# Reading an Antibody Interface on a Helical Toxin Surface

The surface in question is mostly helical, with one short loop at its edge. It belongs to a toxin from Rhodopseudomonas, and it mixes an exposed tryptophan, small alanines, polar asparagines and charged residues of both signs. The binder is an antibody Fv made of two chains, VH and VL. Everything below about structure or binding is a computed prediction; no assay has tested it.

Target sequence: MARKFRLSEQAEADLNSIWRYIASADVRAANGQIDRLTEAMDLLAEAPLAGRARPEFGAQLRSFFLRGYTIFYVVTPGGIEIARVLHERMDIDPADFS

Starting design, VH and VL: VH: QVQLVESGGNVVQPGRSLRLSCTASGFTFSDYLMHWVRQAPDKGLEWVAIISQDGRFKFYADSVKGRFTISRDNSKDTLYLQMNSLRAEDTAVYYCAKDVSPESFTGAMDVWGQGTTVTVSS VL: DIQMTQSPSTLSASVGDRVTITCRASQSVDNLLAWYQQKPGKAPKLLIYKASNLQSGVPSRFSGSGSGTEFTLTISGLQPDDFATYYCQQGKQTSTFGQGTKVEIK

This is the structural model for those sequences.
């Protein structure tokens, strides 16, 4: 069976914010960045250990960097759950994942 | 010629629901972000919501989050606003409006409908 | 949310006057600022977008300037058709309008 990703409520809000930020200048670029991030999430669902373990932010948390953004996720029985998608210049805090 | 026509405004009691529609003509509807804006009687303009061209991204004013849902059907050139849990302060003329730019989000609205009136009273 | 404050709330002027309306944002909106004119019983009409771009069909006596947090709408040589209410609107973060400025006959 195909493994899938699920977006948390916070990760959905993160993707909306990323889209809005880029779209103010270029809607096609905004769509492209979201598509690249969600394509990476599909790949991570099939290979969940490709990301880096991040126990300093959460015991089960892993991360994957793509084009100025970091995808934070946990492994699930059916694939992965996306916890956050944060810009590389943002300060990362354990509270961002609770 | 470019035109937006709202419909669905009514007089309803608090707590009820309404669905507004906005039909577009004279332009390629799917190329543009679309807005809802409202104006209470004798008051200023209040932005309500915006939806992206393909409907994937939706943003709301804090005053309506969790109660209102914006949507669009590009095959019918129609924009929608589903309004749940209506309150007296939602009483207003509701306008739909077209964002000016197909290639970047500017937030500016160059084409407006004539508005549809929603009255929420007990 | 970015708050938009217009001044003045009401302005009395005569035909031929130069009228200036200001709009202040609580934080930078870059140049994503629009100005609208509204007459009673009518939908708003876009005058200026991206702070200084004149919308097609709007008379050249209207102009906009500013960036960041401070913006102005100027009407050079006020005409009878210009007595109306004017709104600024930011488009950078969600969207918000100013409270409006009513321009009345003196």
């Amino acid at each position: 069976m195909a493994r899938k990703f699920r977006l948390s409520e916070q990760a959905e809000a993160d993707l909306n914010s990323i889209w809005r930020y880029i779209a103010s200048a270029d809607v096609r670029a905004a769509n492209g960045q979201i598509d690249r991030l969600t394509e990476a999430m599909d790949l991570l669902a099939e290979a969940p250990l490709a990301g880096r373990a991040r126990p300093e932010f959460g015991a089960q948390l892993r991360s994957f960097f793509l084009r100025g953004y970091t995808i934070f996720y946990v492994v699930t029985p059916g694939g992965i759950e996306i916890a956050r998608v944060l810009h590389e210049r943002m300060d990362i805090d354990p509270a961002d994942f609770s | 010629q470019v035109q937006l026509v709202e419909s669905g405004g009514n007089v309803v009691q608090p707590g009820r629901s309404l669905r507004l529609s906005c039909t577009a003509s004279g332009f390629t509807f799917s190329d543009y972000l679309m807005h809802w804006v409202r104006q209470a009687p004798d008051k200023g303009l209040e932005w309500v919501a915006i939806i992206s061209q393909d409907g994937r991204f939706k943003f709301y004013a804090d005053s309506v989050k969790g109660r209102f849902t914006i949507s669009r059907d590009n095959s019918k050139d129609t924009l929608y606003l589903q309004m749940n849990s209506l309150r007296a302060e939602d009483t207003a003329v509701y306008y739909c409006a077209k964002d000016v730019s197909p290639e970047s989000f500017t937030g500016a609205m160059d084409v407006w409908g004539q508005g549809t009136t929603v009255t929420v009273s007990s | 949310d970015i708050q938009m404050t217009q001044s003045p709330s009401t302005l009395s002027a005569s035909v031929g006057d130069r009228v200036t309306i200001t709009c202040r944002a609580s934080q930078s909106v870059d140049n994503l600022l629009a100005w609208y004119q509204q007459k009673p019983g009518k939908a708003p009409k876009l005058l200026i977008y991206k702070a200084s771009n004149l919308q097609s069909g709007v008379p050249s006596r209207f102009s906009g300037s500013g960036s960041g947090t401070e913006f102005t709408l100027t009407i050079s040589g006020l005409q009878p058709d210009d007595f109306a209410t004017y709104y600024c609107q930011q488009g950078k973060q969600t969207s918000t309008f100013g409270q409006g400025t009513k321009v009345e006959i003196k």

Residues are numbered sequentially along each chain shown, so the numbers may differ from standard antibody schemes.

On the target, W19 sits at the centre of the covered patch, with N16 and R20 beside it on the helix. N31, I34 and D35 lie on one side, and A23, A25, D26 and V27 on the other.

In the starting model, VH does most of the work. From CDR-H1, L33 rests on W19. In CDR-H2, S52, F57 and F59 also contact W19; F57 reaches N16 and I34 as well, and F59 reaches N16 and R20. R56 forms a salt bridge with the target's D35 and an H-bond to N31. In CDR-H3, F105 lies against R20 and A23, S104 touches A25, and the backbones of E103 and F105 H-bond to the backbones of V27 and A23. VL contributes CDR-L3, where the backbones of G91, K92 and T94 H-bond to R20.

Each trial changes the best design so far, and its mutations are kept only if the prediction improves. Try to answer each question before reading on.

## Trial 1: VL L32I

VL L32, in CDR-L1, only grazes the target's S24. What happens if it becomes isoleucine?

Predicted affinity is essentially unchanged, so the best design so far stays as it was. I32 grazes S24 just as L32 did. The likely reason is that the two side chains are equally greasy and similar in size, and neither has much of the target to hold at this position.

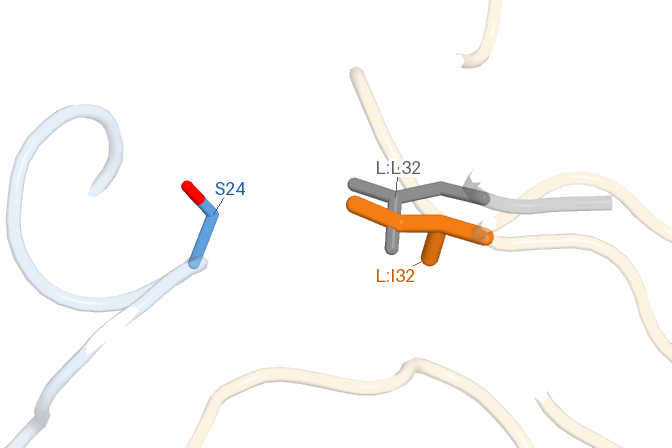
Close-up of VL L32I beside the target's S24, with the old side chain gray, the new one orange and the target blue. The close-ups each come from a single predicted structure, whose polar contacts are dashed; the description keeps to bonds found in a majority of the models.

## Trial 2: VH F59Y + VH D99E + VL Q93G

VH F59 lies against N16, W19 and R20. VH D99, in CDR-H3, has no lasting contact with the target, and VL Q93, in CDR-L3, touches R20 only lightly. What do these three mutations do together?

Predicted affinity increases, and all three are carried forward. Y59 keeps the contacts of F59 and adds an H-bond from its side chain to the backbone of N16. G93 now makes a backbone H-bond to R20, while T94 loses the one it had. E99 is still without a lasting contact, and F105 gains W19. A plausible reason is that tyrosine keeps the aromatic ring while adding a polar group beside a polar stretch of helix, but the three mutations were not separated, so none can claim the gain.

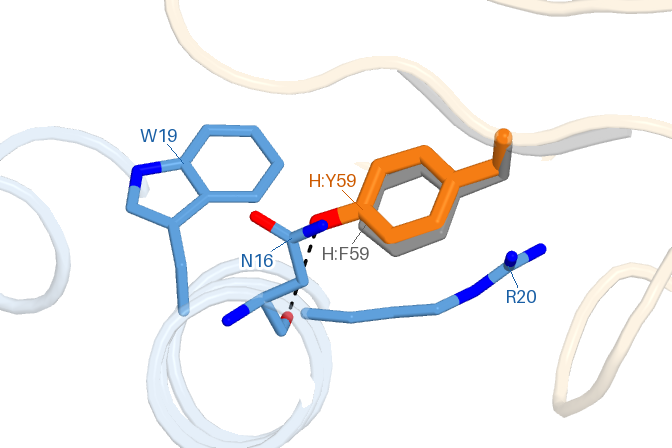
Close-up of VH F59Y with the target's N16, W19 and R20.

## Trial 3: VH Q53I + VH F57G + VH F105Q

VH Q53, in CDR-H2, lightly touches W19 and V27. F57 covers N16, W19 and I34, and F105 covers W19, R20 and A23. What follows when the first turns greasy and the other two lose their rings?

This combination is expected to hurt badly, and it is dropped. The model no longer settles on a dependable binding arrangement, so no new contacts can be read from it. Losing two aromatic side chains around W19 is a likely cause, since glycine offers almost no surface and glutamine is polar. The share owed to Q53I remains unknown.

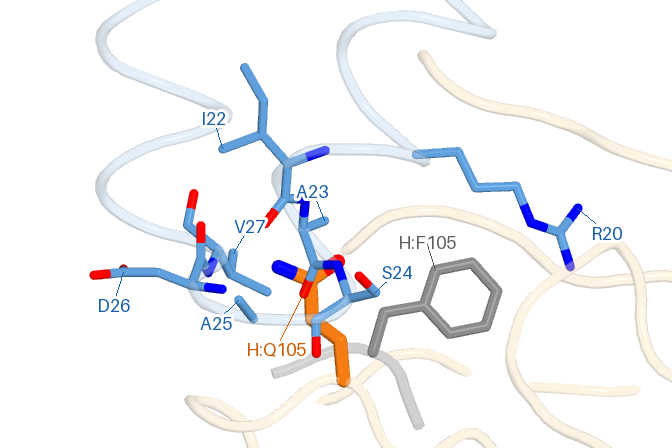
Close-up of VH F105Q, laid onto the earlier design's pose, near the target's R20, A23, A25 and V27.

## Trial 4: VH S104R

VH S104 is a small CDR-H3 residue resting on the target's A25. Does a long, positively charged arginine do better there?

Predicted affinity is lower, and the best design so far is kept. R104 still contacts A25, but two neighbours lose ground: Y59 no longer reaches R20, and F105 no longer reaches W19. Perhaps the much larger side chain is hard to fit here without disturbing the residues around it.

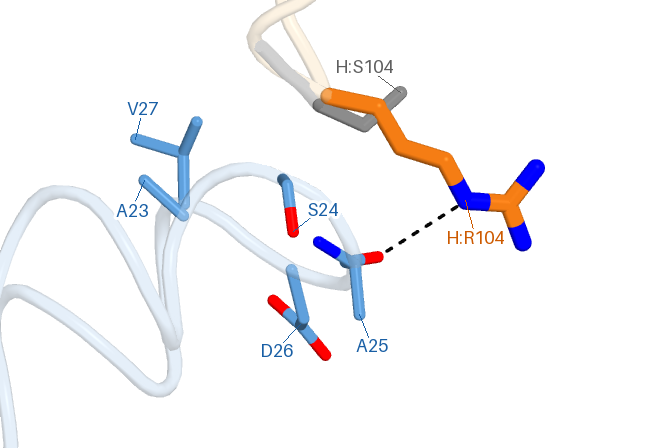
Close-up of VH S104R near the target's A23, S24, A25, D26 and V27.

## Trial 5: VH S104L

If the same serine becomes leucine, the added bulk is greasy rather than charged. Does that suit A25 better?

No: the mutation is predicted to impair binding, and it is not kept. L104 touches A25 as S104 did, and no other contact is listed as changing. The contacts therefore don't explain the drop. Extra size is a common thread with the arginine of the previous trial, but that is only a guess.

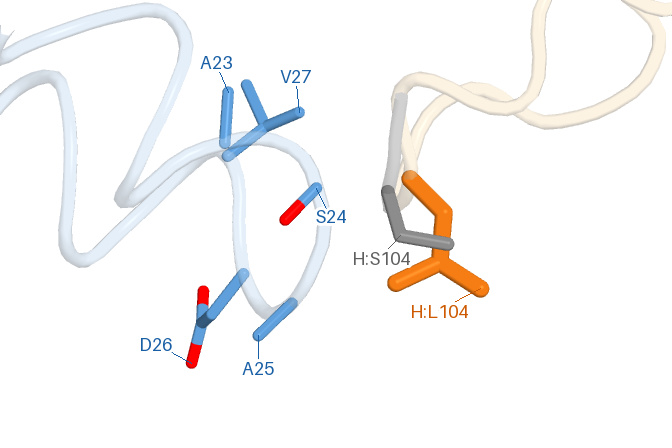
Close-up of VH S104L near the target's A23, S24, A25, D26 and V27.

## Trial 6: VH F57Y

VH F57, in CDR-H2, covers N16, W19 and I34. Tyrosine keeps the ring and adds a hydroxyl. Is that a harmless exchange?

Predicted affinity falls sharply, and F57 stays. The model gives no dependable placement for Y57, so its contacts can't be compared with the old ones. Since this mutation was made alone, the loss belongs to it. The added polar group probably sits poorly where the phenylalanine met the greasy surfaces of W19 and I34.

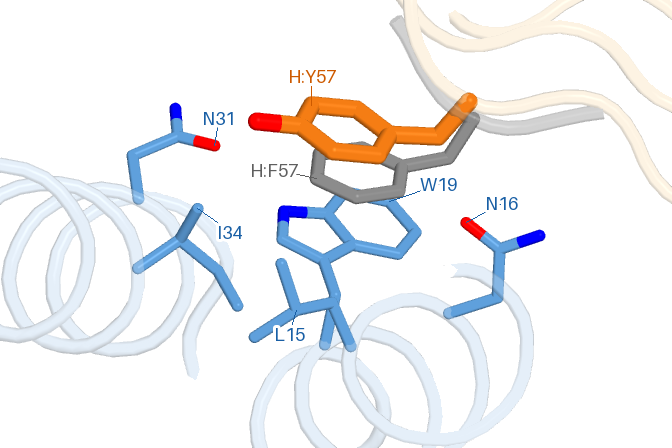
Close-up of VH F57Y, laid onto the earlier design's pose, near the target's N16, W19, N31 and I34.

## Trial 7: VH S104P + VH F105D + VL S95G

Two CDR-H3 neighbours change here: S104, which rests on A25, and F105, which covers W19, R20 and A23. In CDR-L3, S95 only skims R20. How does the trio fare?

It is predicted to bind far more weakly, and the best design so far stands. No trustworthy pose emerges for any of the three new residues. F105D is a reasonable suspect, because it replaces a large aromatic surface with a small, charged side chain facing W19 and A23. Proline and glycine may also contribute, and the trial can't apportion the loss.

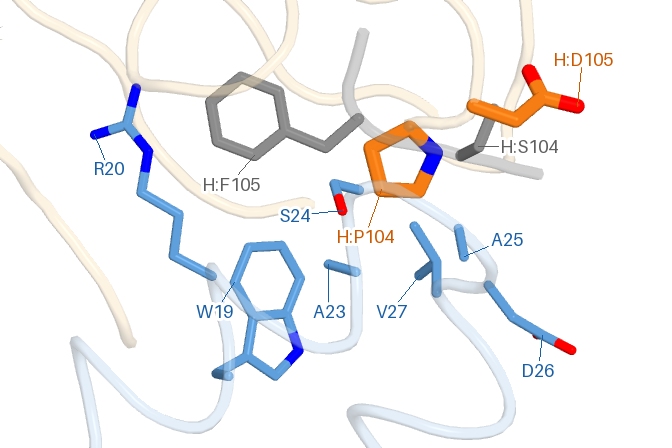
Close-up of VH S104P and F105D, laid onto the earlier design's pose, near the target's W19, R20, A23, A25 and V27.

## Trial 8: VH S104F + VL L32H + VL G93E

Now S104 becomes a large aromatic, L32 becomes histidine near S24, and G93, whose backbone H-bonds to R20, becomes a negatively charged glutamate. Does the new charge opposite R20 pay off?

Not in this company: predicted affinity is much lower, and the trio is set aside. Several local contacts look good on paper. E93 forms a salt bridge with R20, H32 rests more fully on S24, and F104 still meets A25. Against that, the backbone H-bond of G93 is gone and F105 loses W19. These changes don't fully account for so large a drop, and they show that a new salt bridge is no guarantee of a better prediction.

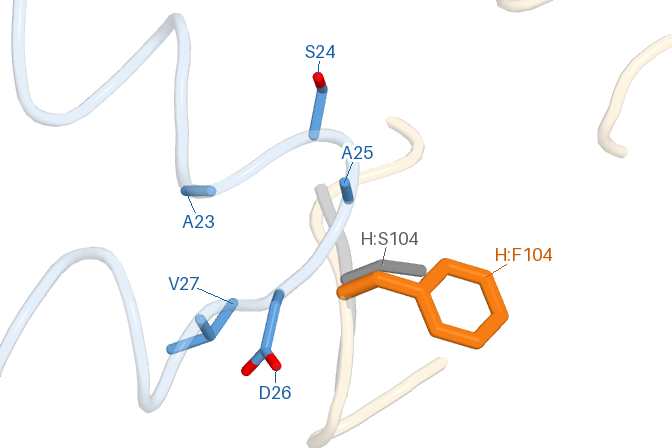
Close-up of VH S104F near the target's A23, S24, A25, D26 and V27.

## Trial 9: VH F57N + VH S104R + VL L32M

F57 becomes a small polar asparagine, S104 becomes arginine again, and L32 becomes methionine. What is the combined effect?

The combination is expected to hurt severely, so nothing is carried forward. None of the three residues has a reliable modelled position. Loss of the F57 ring is a likely contributor, since asparagine has neither the size nor the greasy character to cover W19 and I34. The other two mutations can't be cleared or blamed from this result.

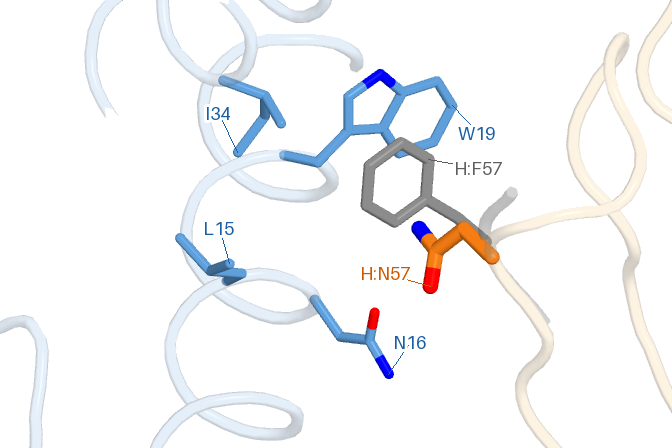
Close-up of VH F57N, laid onto the earlier design's pose, near the target's L15, N16, W19 and I34.

## Trial 10: VH E103L + VH F105Y + VL G93N

E103 meets V27 through its backbone. F105 uses both its ring and its backbone, and G93 reaches R20 through its backbone. Which of these contacts survive the three changes, and is that enough?

Most survive, yet predicted affinity decreases and the best design so far remains. L103 keeps the backbone H-bond with V27, and Y105 keeps the contacts of F105 with W19, R20 and A23. The visible loss is at position 93, where N93 only skims R20 and no longer H-bonds to it. That may explain part of the decline, though the trio doesn't isolate it.

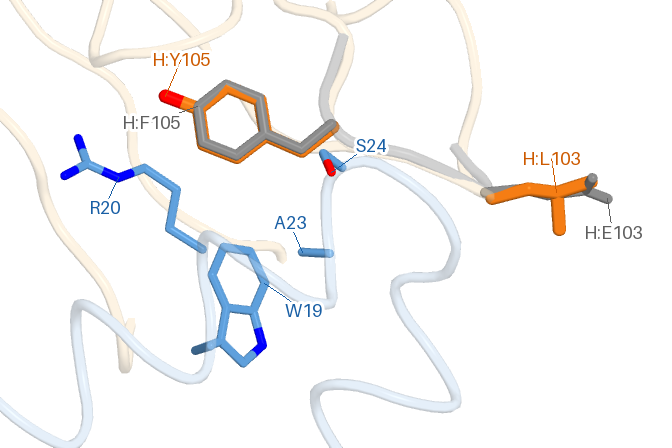
Close-up of VH F105Y and E103L near the target's W19, R20, A23 and S24.

## Trial 11: VH P102I + VH E103Y + VL L32H

P102 lightly touches V27, E103 bonds to V27 through its backbone, and L32 grazes S24. Can these edge positions be changed freely?

Not as a set: they are predicted to impair binding strongly, and the earlier residues stay. The model finds no dependable pose, so there are no new contacts to examine. The old contacts were modest and don't explain the size of the loss. Replacing a proline can change how a loop holds its shape, which is one possibility among several.

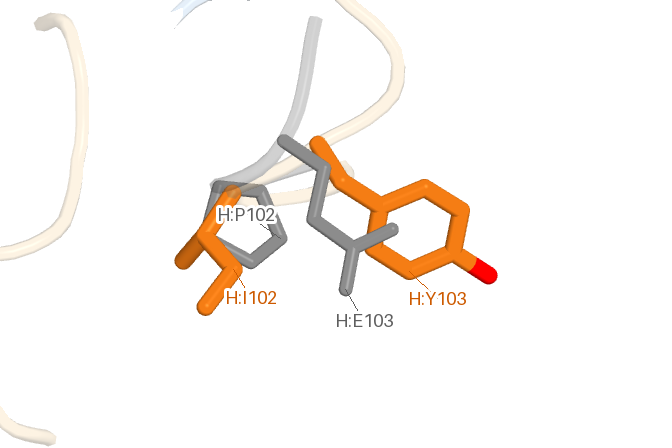
Close-up of VH E103Y and P102I, laid onto the earlier design's pose, with no target residue close enough to be drawn.

## Trial 12: VH F105Y

Here F105 becomes tyrosine with no other mutation. The ring remains, and a hydroxyl arrives near R20. Does it help?

Predicted affinity drops by a large margin, and F105 is retained. Y105 does gain an H-bond to R20 while still covering W19 and A23, and F57 picks up N31. Elsewhere, however, S52 loses W19, F57 loses N16, and Y59 loses its H-bond to the backbone of N16. The polar hydroxyl seems to cost more among the neighbours than its one new bond returns.

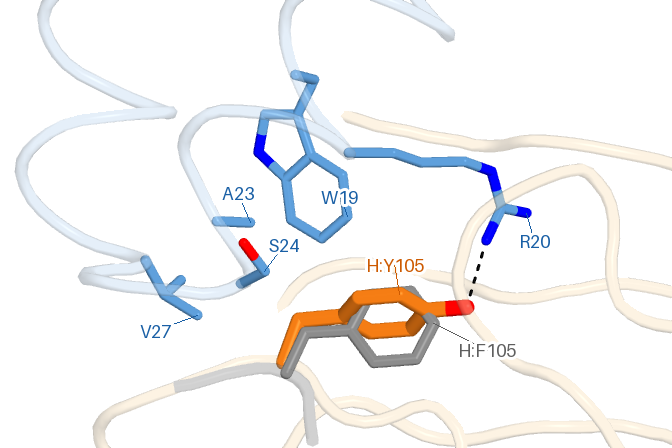
Close-up of VH F105Y near the target's W19, R20, A23, S24 and V27.

## Trial 13: VH F57R + VH F105S + VL G93P

Both VH phenylalanines change, one to a charged arginine and the other to a small serine, while G93 becomes proline. What is left of the interface?

Little that can be trusted: predicted affinity is far lower, and the model commits to no clear pose. The best design so far is unchanged. Removing both rings from the area around W19 is a probable cause. Proline may add to the damage, because its backbone has no N–H to offer for an H-bond, but its part is not separated.

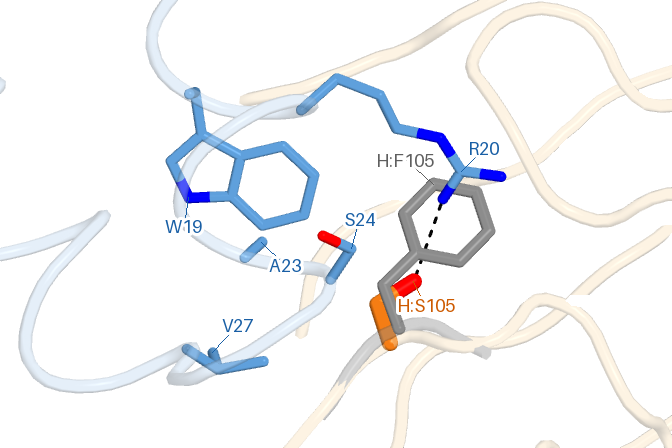
Close-up of VH F105S near the target's W19, R20, A23, S24 and V27.

## Trial 14: VH Q53D

VH Q53 touches W19 and V27 only lightly. What if it becomes aspartate, which is shorter and negatively charged?

The mutation is predicted to improve binding, and D53 is carried forward. In place of a loose touch, D53 makes an H-bond to the target's N31. This was the only change, so the gain is its own. A short, polar side chain appears to suit the asparagine it now meets.

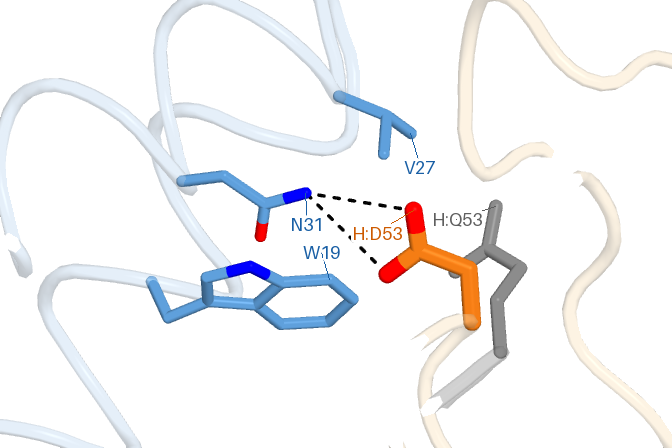
Close-up of VH Q53D near the target's W19, V27 and N31.

## Trial 15: VH D54N + VH S104R + VL S95D

D54, in CDR-H2, lightly touches N31. S104 again becomes arginine, and S95, with no lasting contact of its own, becomes aspartate near R20. Does the set work on the updated design?

Predicted affinity is higher, and all three mutations are kept. D95 forms a salt bridge with R20, a natural pairing of opposite charges and a likely source of benefit. N54 lightly touches D35 as well as N31, and R104 still rests on A25. Y59 shifts, gaining E12, A13 and N16 but giving up W19 and its H-bond to the backbone of N16; S52 also leaves W19. Arginine at 104 lowered the prediction when tried alone on an earlier design, so its presence here doesn't show that it helps.

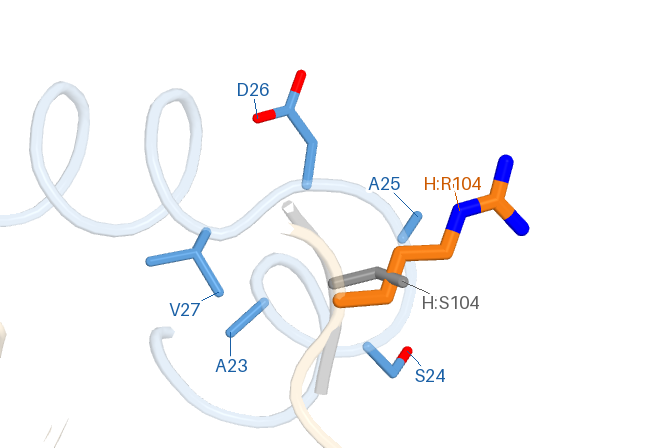
Close-up of VH S104R near the target's A23, S24, A25, D26 and V27.

## Trial 16: VH I50V + VH Y59H + VL D95R

I50, in CDR-H2, rests on W19. Y59 covers E12, A13 and N16, and D95 pairs with R20. What happens when I50 is trimmed, Y59 becomes histidine and D95 reverses its charge?

Together they are expected to hurt greatly, and the best design so far holds. No credible pose is found for the new residues. D95R is one likely reason, because it places a positive charge near the positive R20, where like charges repel. The effects of V50 and H59 remain open.

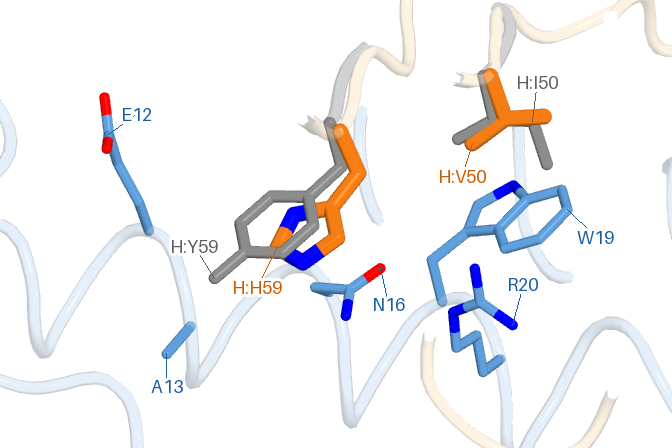
Close-up of VH Y59H and I50V, laid onto the earlier design's pose, near the target's E12, A13, N16, W19 and R20.

## Trial 17: VH L33V + VH S52N

L33 contacts W19 and V27, while S52 lightly touches N31. What do a slightly smaller greasy residue and a larger polar one achieve together?

Predicted affinity rises, and both are carried forward. V33 keeps W19 but gives up V27. N52 contacts W19 and adds an H-bond to N31, while VL T94 loses an H-bond to N16. The better-placed polar group at 52 is a plausible reason for the gain, although the pair was not split.

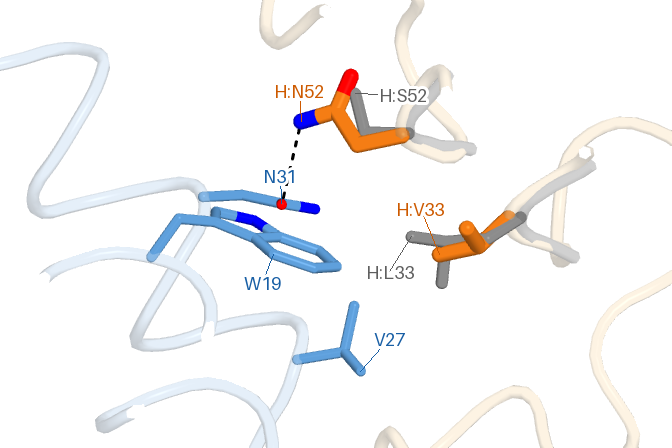
Close-up of VH L33V and S52N near the target's W19, V27 and N31.

## The overall best design

The design from this last trial is the overall best, and its predicted affinity is far higher than the starting design's. It carries L33V, S52N, Q53D, D54N, F59Y, D99E and S104R in VH, and Q93G and S95D in VL.

Final design, VH and VL: VH: QVQLVESGGNVVQPGRSLRLSCTASGFTFSDYVMHWVRQAPDKGLEWVAIINDNGRFKYYADSVKGRFTISRDNSKDTLYLQMNSLRAEDTAVYYCAKEVSPERFTGAMDVWGQGTTVTVSS VL: DIQMTQSPSTLSASVGDRVTITCRASQSVDNLLAWYQQKPGKAPKLLIYKASNLQSGVPSRFSGSGSGTEFTLTISGLQPDDFATYYCQQGKGTDTFGQGTKVEIK

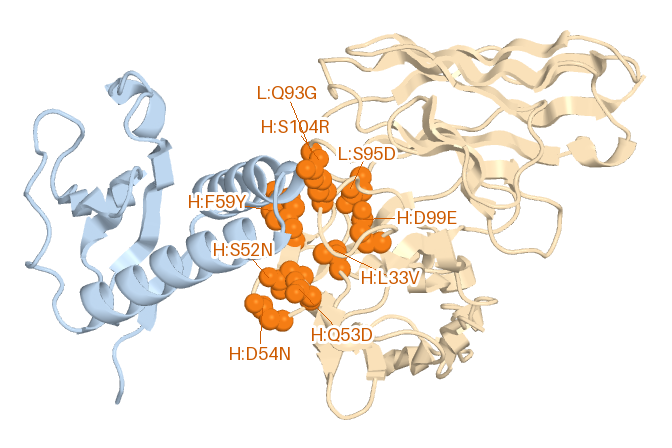
The whole final complex, with the target pale blue, the binder pale orange and the side chains that differ from the start shown as orange spheres.

## What this target wants from a binder

The predictions favor a greasy, partly aromatic centre over W19. VH F57 and F105 carry much of it, and phenylalanine is preferred at both: tyrosine alone causes a large predicted loss at either position, and every other replacement tried there sits in a losing combination. V33 and I50 add smaller greasy contacts with W19.

Around that centre, polar residues should match their partners. Aspartate at VH 53 has the clearest support, since it helped alone and H-bonds to N31. N52 appears to serve the same asparagine. R56 pairs with D35 throughout and was never varied. Tyrosine at VH 59 belongs to a winning set, but its own contribution is unproven.

On the VL side, R20 favors a negative charge at position 95 and close backbone contact from G91 and G93. Adding a charge at 93 instead came with a large loss, though in a trio.

Avoid polar or charged replacements for F57 and F105, and avoid a positive charge near R20. Treat VH 104 with caution: arginine and leucine each hurt alone, and arginine was accepted only alongside other mutations. VL 32 seems tolerant of isoleucine, but its other replacements were never tested alone.